Q: The target is a PqqD family protein from Gammaproteobacteria: MDKTQYFYRTAIFTRKDNQVSLVDIEKPDDTTPMEDWMAIVVSLADGRHTVNELIAYMGSQYRSAPQELEDTLHSVLERLQEGKIVQLSEQAVELPYYLAEPIESLDIEKAKKLIKEDGYIHH

The starting design is an antibody Fv: VH: QVQLVQSGAEVKKPGASVKVSCKASGYTSTLYNINWVRQAPGQGLEWMGEIQIDLGSPYYDEKFQGRVTMTRDTSISTAYMELSRLRSDDTAVYYCARSYWMRGSSFDYWGQGTTVTVSS VL: DIQMTQSPSFLSASVGDRVTITCRASQSVSNNLAWYQQKPEKAPKRLIYKASNLQSGVPSRFSGSGSGTEFTLTISSLQPEDFATYYCQQSYDDPLTFGQGTKLEIK

Modelled complex:
Amino acid sequence: MDKTQYFYRTAIFTRKDNQVSLVDIEKPDDTTPMEDWMAIVVSLADGRHTVNELIAYMGSQYRSAPQELEDTLHSVLERLQEGKIVQLSEQAVELPYYLAEPIESLDIEKAKKLIKEDGYIHH
Amino acid sequence: QVQLVQSGAEVKKPGASVKVSCKASGYTSTLYNINWVRQAPGQGLEWMGEIQIDLGSPYYDEKFQGRVTMTRDTSISTAYMELSRLRSDDTAVYYCARSYWMRGSSFDYWGQGTTVTVSS
Amino acid sequence: DIQMTQSPSFLSASVGDRVTITCRASQSVSNNLAWYQQKPEKAPKRLIYKASNLQSGVPSRFSGSGSGTEFTLTISSLQPEDFATYYCQQSYDDPLTFGQGTKLEIK
Repeated sequence: MDKTQYFYRTAIFTRKDNQVSLVDIEKPDDTTPMEDWMAIVVSLADGRHTVNELIAYMGSQYRSAPQELEDTLHSVLERLQEGKIVQLSEQAVELPYYLAEPIESLDIEKAKKLIKEDGYIHH
Repeated sequence: QVQLVQSGAEVKKPGASVKVSCKASGYTSTLYNINWVRQAPGQGLEWMGEIQIDLGSPYYDEKFQGRVTMTRDTSISTAYMELSRLRSDDTAVYYCARSYWMRGSSFDYWGQGTTVTVSS
Repeated sequence: DIQMTQSPSFLSASVGDRVTITCRASQSVSNNLAWYQQKPEKAPKRLIYKASNLQSGVPSRFSGSGSGTEFTLTISSLQPEDFATYYCQQSYDDPLTFGQGTKLEIK
């Protein structure tokens, strides 16, 4: 994995009751909960940070960074890419409005309009 | 419910080692640490170090470095703290306590404590 | 190491009184400050985390305030079950350190 690439969200998410979940804006009660590590990476995937910066940030949360941390994050990113939840880019990415914040922070009608204009598809 | 259940009281002679267990239940998240804190009779609380149950990376307070070993057995959700070359001033109640992995976290659940008495 | 100093070390008060305990850090700990209650022969129990957040299940008469180097724990109307020793703890920097404790006795 090229650690100089930026990671960015490509799926709409909620943060409700300390649970990060994927959601279709048209079916807000039908959510897919995310596991601990995936939830954290999705929350951080703003398109303005590289994989190297993710590893450094996560490591800074420990007094002694785990030896497995980098391999764990690479595996998490690979699974998120396979699910089309996060993607990598050689350049910083400006997220569309409906991906920039959790659904609870959005003007829902504005988000739905932009989703239709952009052709975003919930998977 | 979240529970931390510790092993029973220990009586040891100077120079021996003691190993205290802390069995965690009531949660499944891999993002919690187990901290070890001790309290000598009539004294305050002293942090000894931490370990993550799933990642197994211990970190020790410098004053215990070289005498303390923190380990885990993930198959039974149990953390261990072993203190070697015991002295009489190691007589204390030893607690395990849970914290969220993020830096700056404090201890939301505590074990019942394990009394370790070191006497000649 | 960041030293945590509590004031007072001993406090005697009556049921219904408003009680304030202070904790001073030797350097800034931002808001990474917790308060614990410990009753005799029992493990500590977290009351307050991140300086001012009330732990779930803790009565609303308990509150915390402060940031940086000075923090307070307030009990707005003292109850008989509040007889205990109280500790502050910084979690900003290693090693994690506790205040020396404040023993609260009820008249």

How does it sit?

A: With each chain numbered sequentially, VH Ser29, Thr30 and Leu31 meet a helical patch formed by target Asp36, Trp37 and Ile40. VH Trp101 lies against target Ile40, Met58, Gln61 and Tyr62, while VH Glu50 and VL Asp94 form salt bridges to Arg63 in a target loop. All structures and binding changes here are computed predictions, unconfirmed by measurement. Each candidate is compared with the template, the best design so far.

Q: What does VH L55V do?

A: Leu55, in CDR-H2, rests on target Trp37 and Pro66. With valine, computed binding goes down. No reliable pose emerges, but the shorter side chain may not reach those rings.

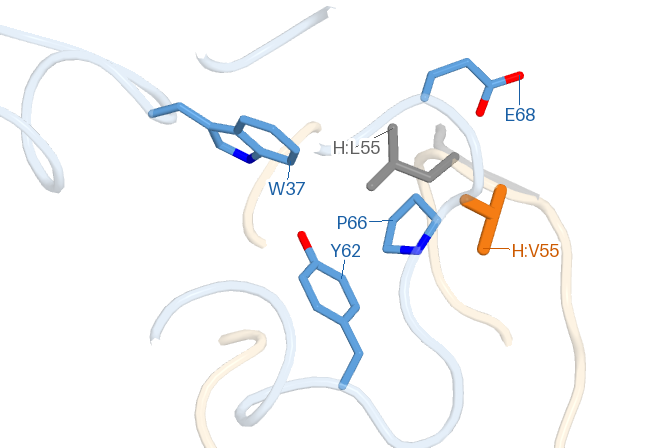
VH L55V, with the old side chain gray, the new one orange, and target Trp37, Tyr62, Pro66 and Glu68 blue. Dashes in these pictures mark polar contacts in a single prediction; the text counts only contacts that most of the models share.

Q: And VH L55Y and M102F with VL D94M?

A: Besides Leu55, this replaces VH Met102, which grazes target Tyr57 and Gln61, and VL Asp94, which pairs with target Arg63. The candidate underperforms in silico. Its placement is uncertain; losing the salt bridge could matter, but the three effects cannot be separated.

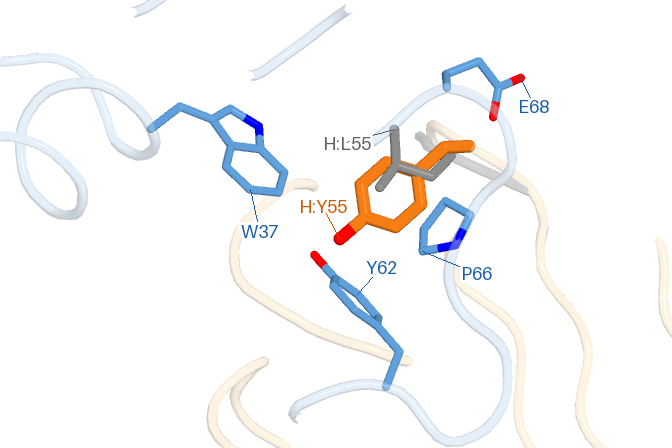
VH L55Y overlaid on the template's pose, near target Trp37, Tyr62, Pro66 and Glu68.

Q: What about VH L55F?

A: Again the leucine on target Trp37 and Pro66 is replaced. Computed binding goes up, and this becomes the template. Phenylalanine keeps both contacts and adds target Tyr62, Glu68 and Leu69, while VH Asp54 now meets target Trp37. The larger ring probably fills this mostly hydrophobic surface better.

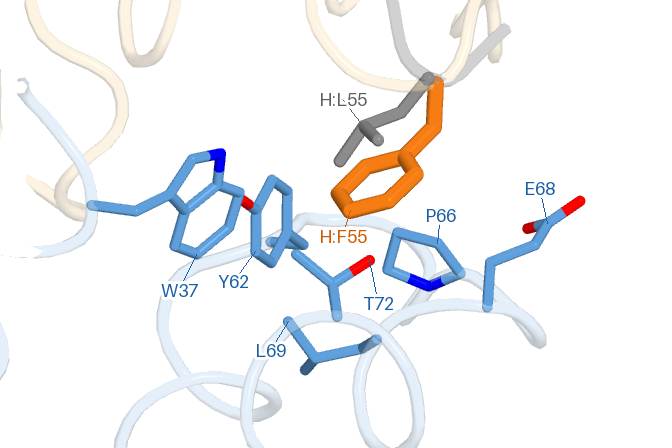
VH L55F among target Trp37, Tyr62, Pro66, Glu68, Leu69 and Thr72.

Q: How does VH M102N fare?

A: Met102, in CDR-H3, only brushes target Tyr57 and Gln61. The substitution is predicted to be advantageous and is kept. Asparagine settles against Gln61, although VH Trp47 loses contact with target Arg63, and VH Arg103 loses its backbone hydrogen bond to target Gln61. A compact amide may suit this polar neighbor better.

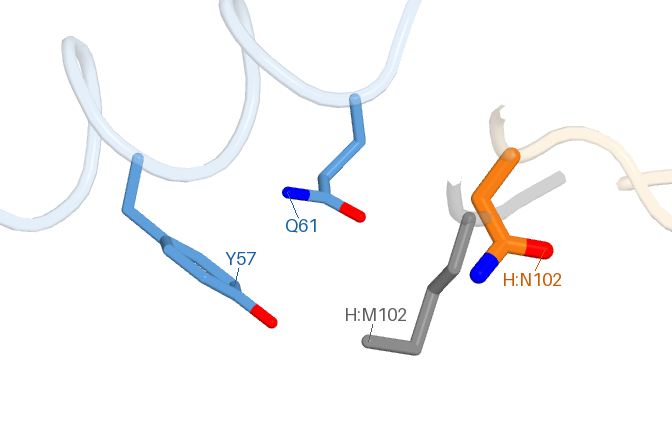
VH M102N beside target Tyr57 and Gln61.

Q: What happens with VH E50Y?

A: Glu50, in CDR-H2, lies against target Arg63 and pairs with its charge. Tyrosine is computed to be unfavorable. It still touches the arginine, but the salt bridge goes, as does VH Tyr59's contact there. Packing apparently cannot replace the charge.

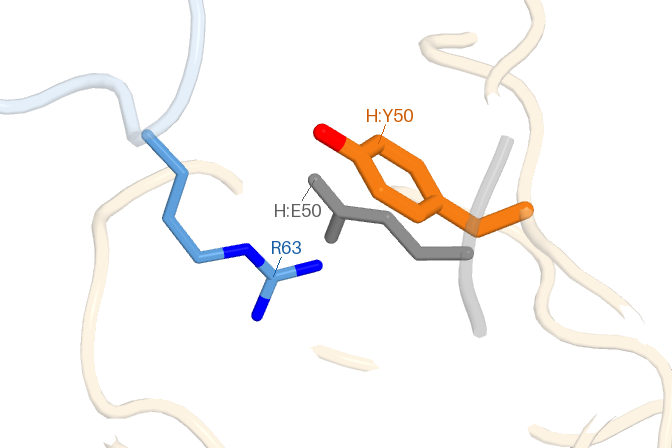
VH E50Y beside target Arg63.

Q: And VH T30D together with D54K?

A: Thr30, in CDR-H1, hydrogen-bonds to target Asp36 and touches Trp37, which VH Asp54 also contacts. The pair outperforms the template in silico and is carried forward. VH Asp30 hydrogen-bonds to target Trp37, and VH Lys54 lies against that ring. VH Trp47 regains target Arg63, though VH Arg103 brings a like charge near it. The new bond may help, but neither substitution is assessed alone.

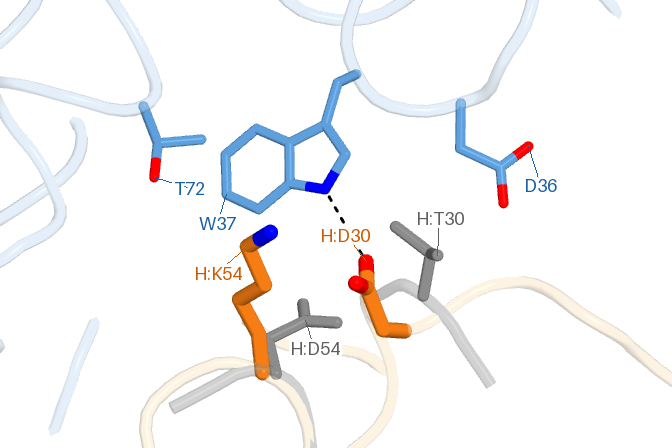
VH T30D and D54K with target Asp36, Trp37 and Thr72.

Q: What about VH Y100S?

A: Tyr100, in CDR-H3, makes only glancing contact with target Ile40. Serine is predicted to be damaging. It has no lasting target contact, and so small a loss hardly explains the result; perhaps the ring supports its own loop.

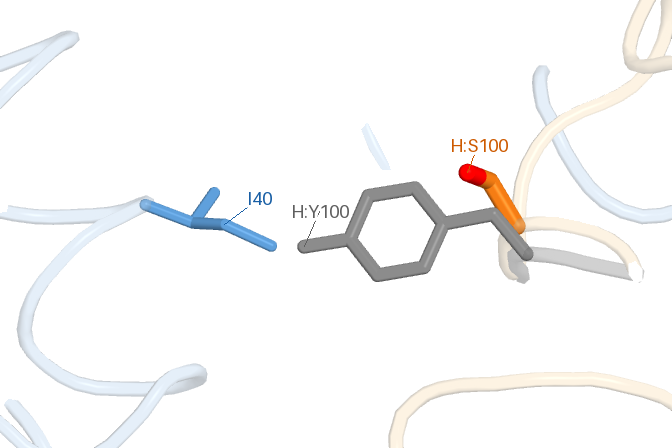
VH Y100S near target Ile40.

Q: And VL D93G?

A: Asp93, in CDR-L3, has no persistent contact with the target. Computed binding is about unchanged, and the template stays. Glycine makes no contact either, which may explain the tolerance, though VH Trp47 slips off target Arg63.

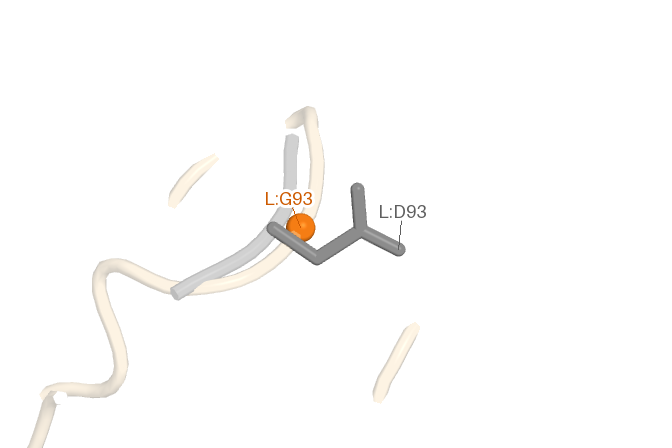
VL D93G, with no target residue close enough to show.

Q: What does VH Q52M do?

A: Gln52, in CDR-H2, touches target Tyr62 and hydrogen-bonds to the Ser64 backbone. Computed binding goes down. Methionine contacts target Tyr62 and Pro66 but lacks that bond. VH Arg103 gains target Tyr62 but loses its bond to Ser60, VH Asp30 loses its bond to target Trp37, and VH Phe55 leaves target Thr72. Extra packing seems a poor trade for hydrogen bonds.

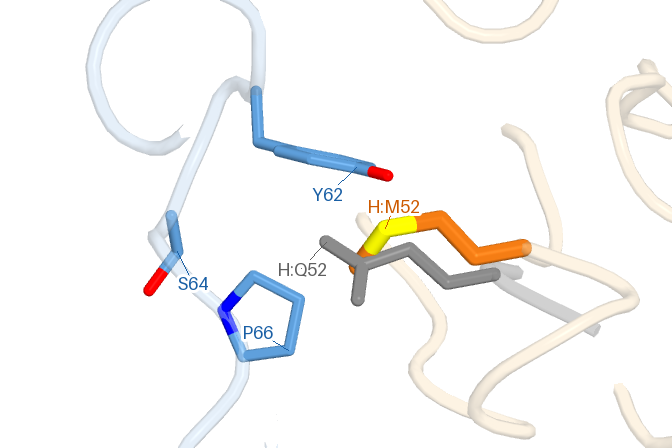
VH Q52M with target Tyr62, Ser64 and Pro66.

Q: How about VH Y59E?

A: Tyr59, in CDR-H2, flanks target Arg63. This candidate underperforms in silico. Glutamate meets target Ser64 instead, and VH Trp47 and Glu50 stop packing against the arginine. VH Asp30 also loses its bond to target Trp37 and nears the like-charged Asp36. The tyrosine ring probably helps position the arginine.

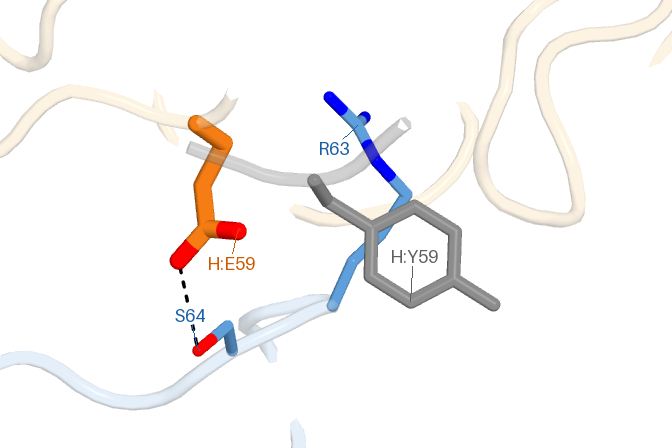
VH Y59E beside target Arg63 and Ser64.

Q: And VH S57K, P58A and Y100G?

A: All three original residues touch the target lightly: Ser57 at Ser64 and Pro66, Pro58 at Ser64, and Tyr100 at Ile40. The combination is predicted to be severely damaging. There is no dependable pose to explain why, though removing proline and adding glycine could loosen two loops.

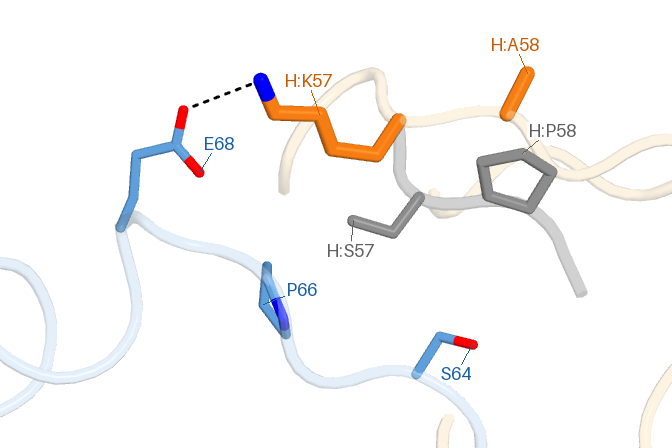
VH S57K and P58A near target Ser64, Pro66 and Glu68.

Q: What about VH F55L and R103Q with VL L96W?

A: VH Phe55 covers target Trp37, Tyr62, Pro66, Glu68, Leu69 and Thr72. VH Arg103 bonds to the target backbone at Ser60 and Gln61 and touches Arg63, which VL Leu96 skims. Computed binding goes down sharply. No convincing pose results; giving up the phenylalanine plausibly contributes, since leucine does worse in the single comparison.

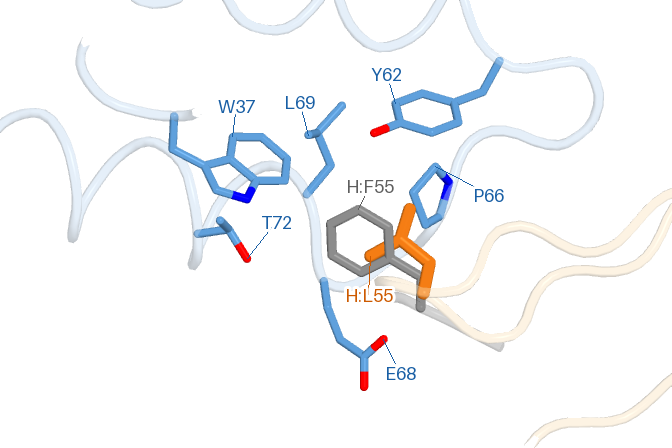
VH F55L overlaid on the template's pose, among target Trp37, Tyr62, Pro66, Glu68, Leu69 and Thr72.

Q: How does VL N53T fare?

A: Asn53, in CDR-L2, does not steadily engage the target. Threonine is predicted to be tolerated, with no clear gain, so the template stands. It too stays off the target, probably why little changes, although VH Arg103 loses its bond to target Ser60.

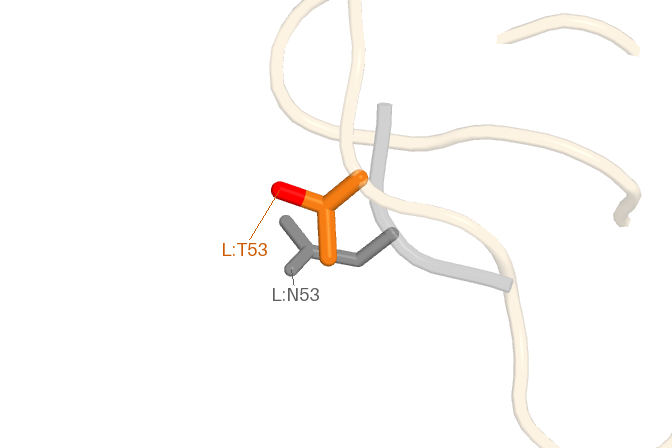
VL N53T, with no target residue within drawing distance.

Q: And VH S57W, N102G and R103N?

A: VH Ser57 grazes target Ser64 and Pro66, VH Asn102 rests on target Gln61, and VH Arg103 engages target Ser60, Gln61 and Arg63. The set is computed to be strongly unfavorable. The complex cannot be modelled with confidence; a weakened CDR-H3 grip or crowding by tryptophan could be responsible.

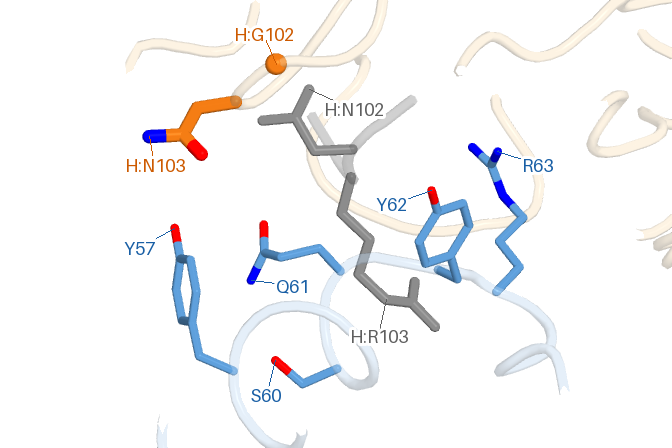
VH R103N and N102G overlaid on the template's pose, near target Tyr57, Ser60, Gln61, Tyr62 and Arg63.

Q: What happens with VH N33A and G104N plus VL N53T?

A: None of the original residues holds a stable target contact. The candidate outperforms in silico and becomes the template. The new residues hold none either, but VH Arg103 now hydrogen-bonds to the target's Tyr62 backbone and, through its own backbone, to Arg63, and the close approach of their positive charges disappears. Its bond to target Ser60 goes, as does VH Gln52's to target Ser64. The benefit looks indirect, perhaps through loop shape, and no single substitution can take the credit.

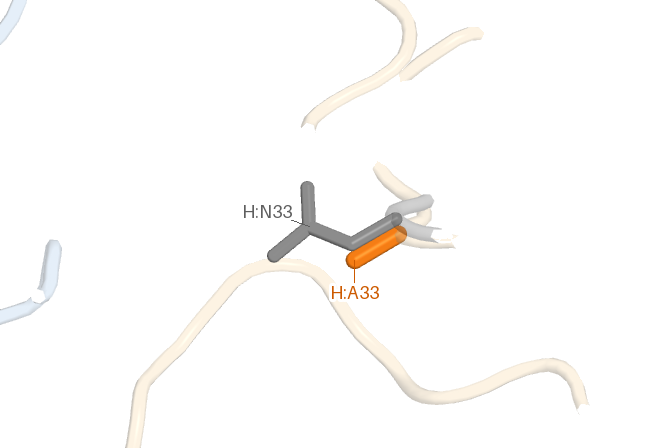
VH N33A, with no target residue near enough to appear.

Q: What about VH S29R and D30I with VL D94T?

A: VH Ser29 and Asp30 hydrogen-bond to target Asp36 and Trp37 respectively, and VL Asp94 pairs with target Arg63. Computed binding goes down. Both new VH residues disengage, and threonine touches the arginine without a salt bridge. Among other shifts, VH Phe55 loses target Leu69, while VH Lys54 gains a salt bridge to target Asp36, apparently too little compensation.

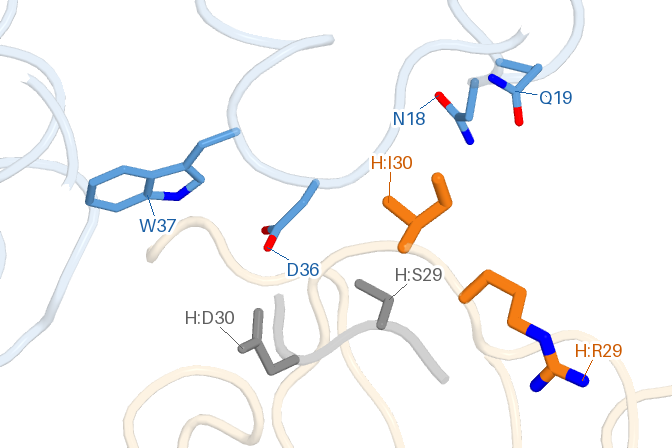
VH S29R and D30I with target Asn18, Gln19, Asp36 and Trp37.

Q: Which design is best overall?

A: The one carrying VH T30D, N33A, D54K, L55F, M102N and G104N with VL N53T. It far outperforms the start in silico, and its predicted interface is moderately confident.

Its sequence is: VH: QVQLVQSGAEVKKPGASVKVSCKASGYTSDLYAINWVRQAPGQGLEWMGEIQIKFGSPYYDEKFQGRVTMTRDTSISTAYMELSRLRSDDTAVYYCARSYWNRNSSFDYWGQGTTVTVSS VL: DIQMTQSPSFLSASVGDRVTITCRASQSVSNNLAWYQQKPEKAPKRLIYKASTLQSGVPSRFSGSGSGTEFTLTISSLQPEDFATYYCQQSYDDPLTFGQGTKLEIK

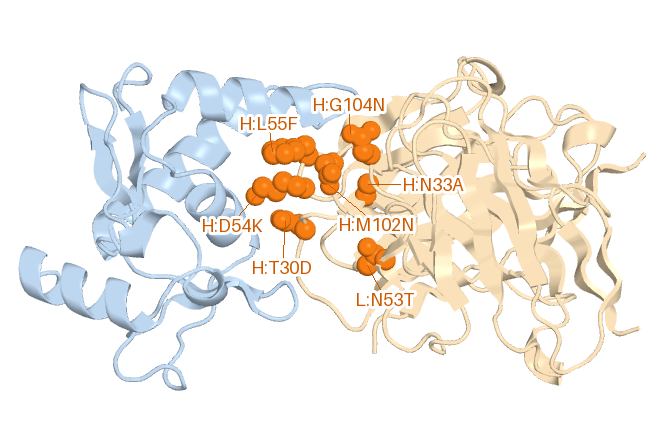
The final complex, with the target pale blue, the binder pale orange and side chains that differ from the start as orange spheres.

Q: What does this target want from a binder?

A: The predictions favor phenylalanine at VH 55 over target Trp37, Tyr62 and Pro66, with VH Leu31 and Trp101, never varied, supplying further hydrophobic contact. Around target Arg63, they favor acids at VH 50 and VL 94 and an aromatic ring at VH 59. Polar side chains suit the rest: VH Ser29, Asp30 and Lys54 by target Asp36 and Trp37, and VH Gln52, Asn102 and Arg103 along target Gln61 to Arg63. Support for VH 29, 30, 54 and 103 and VL 94 comes only from combined substitutions.

The predictions argue against shrinking VH 55 or Tyr100, removing the salt bridges, or trading hydrogen bonds for hydrophobic bulk.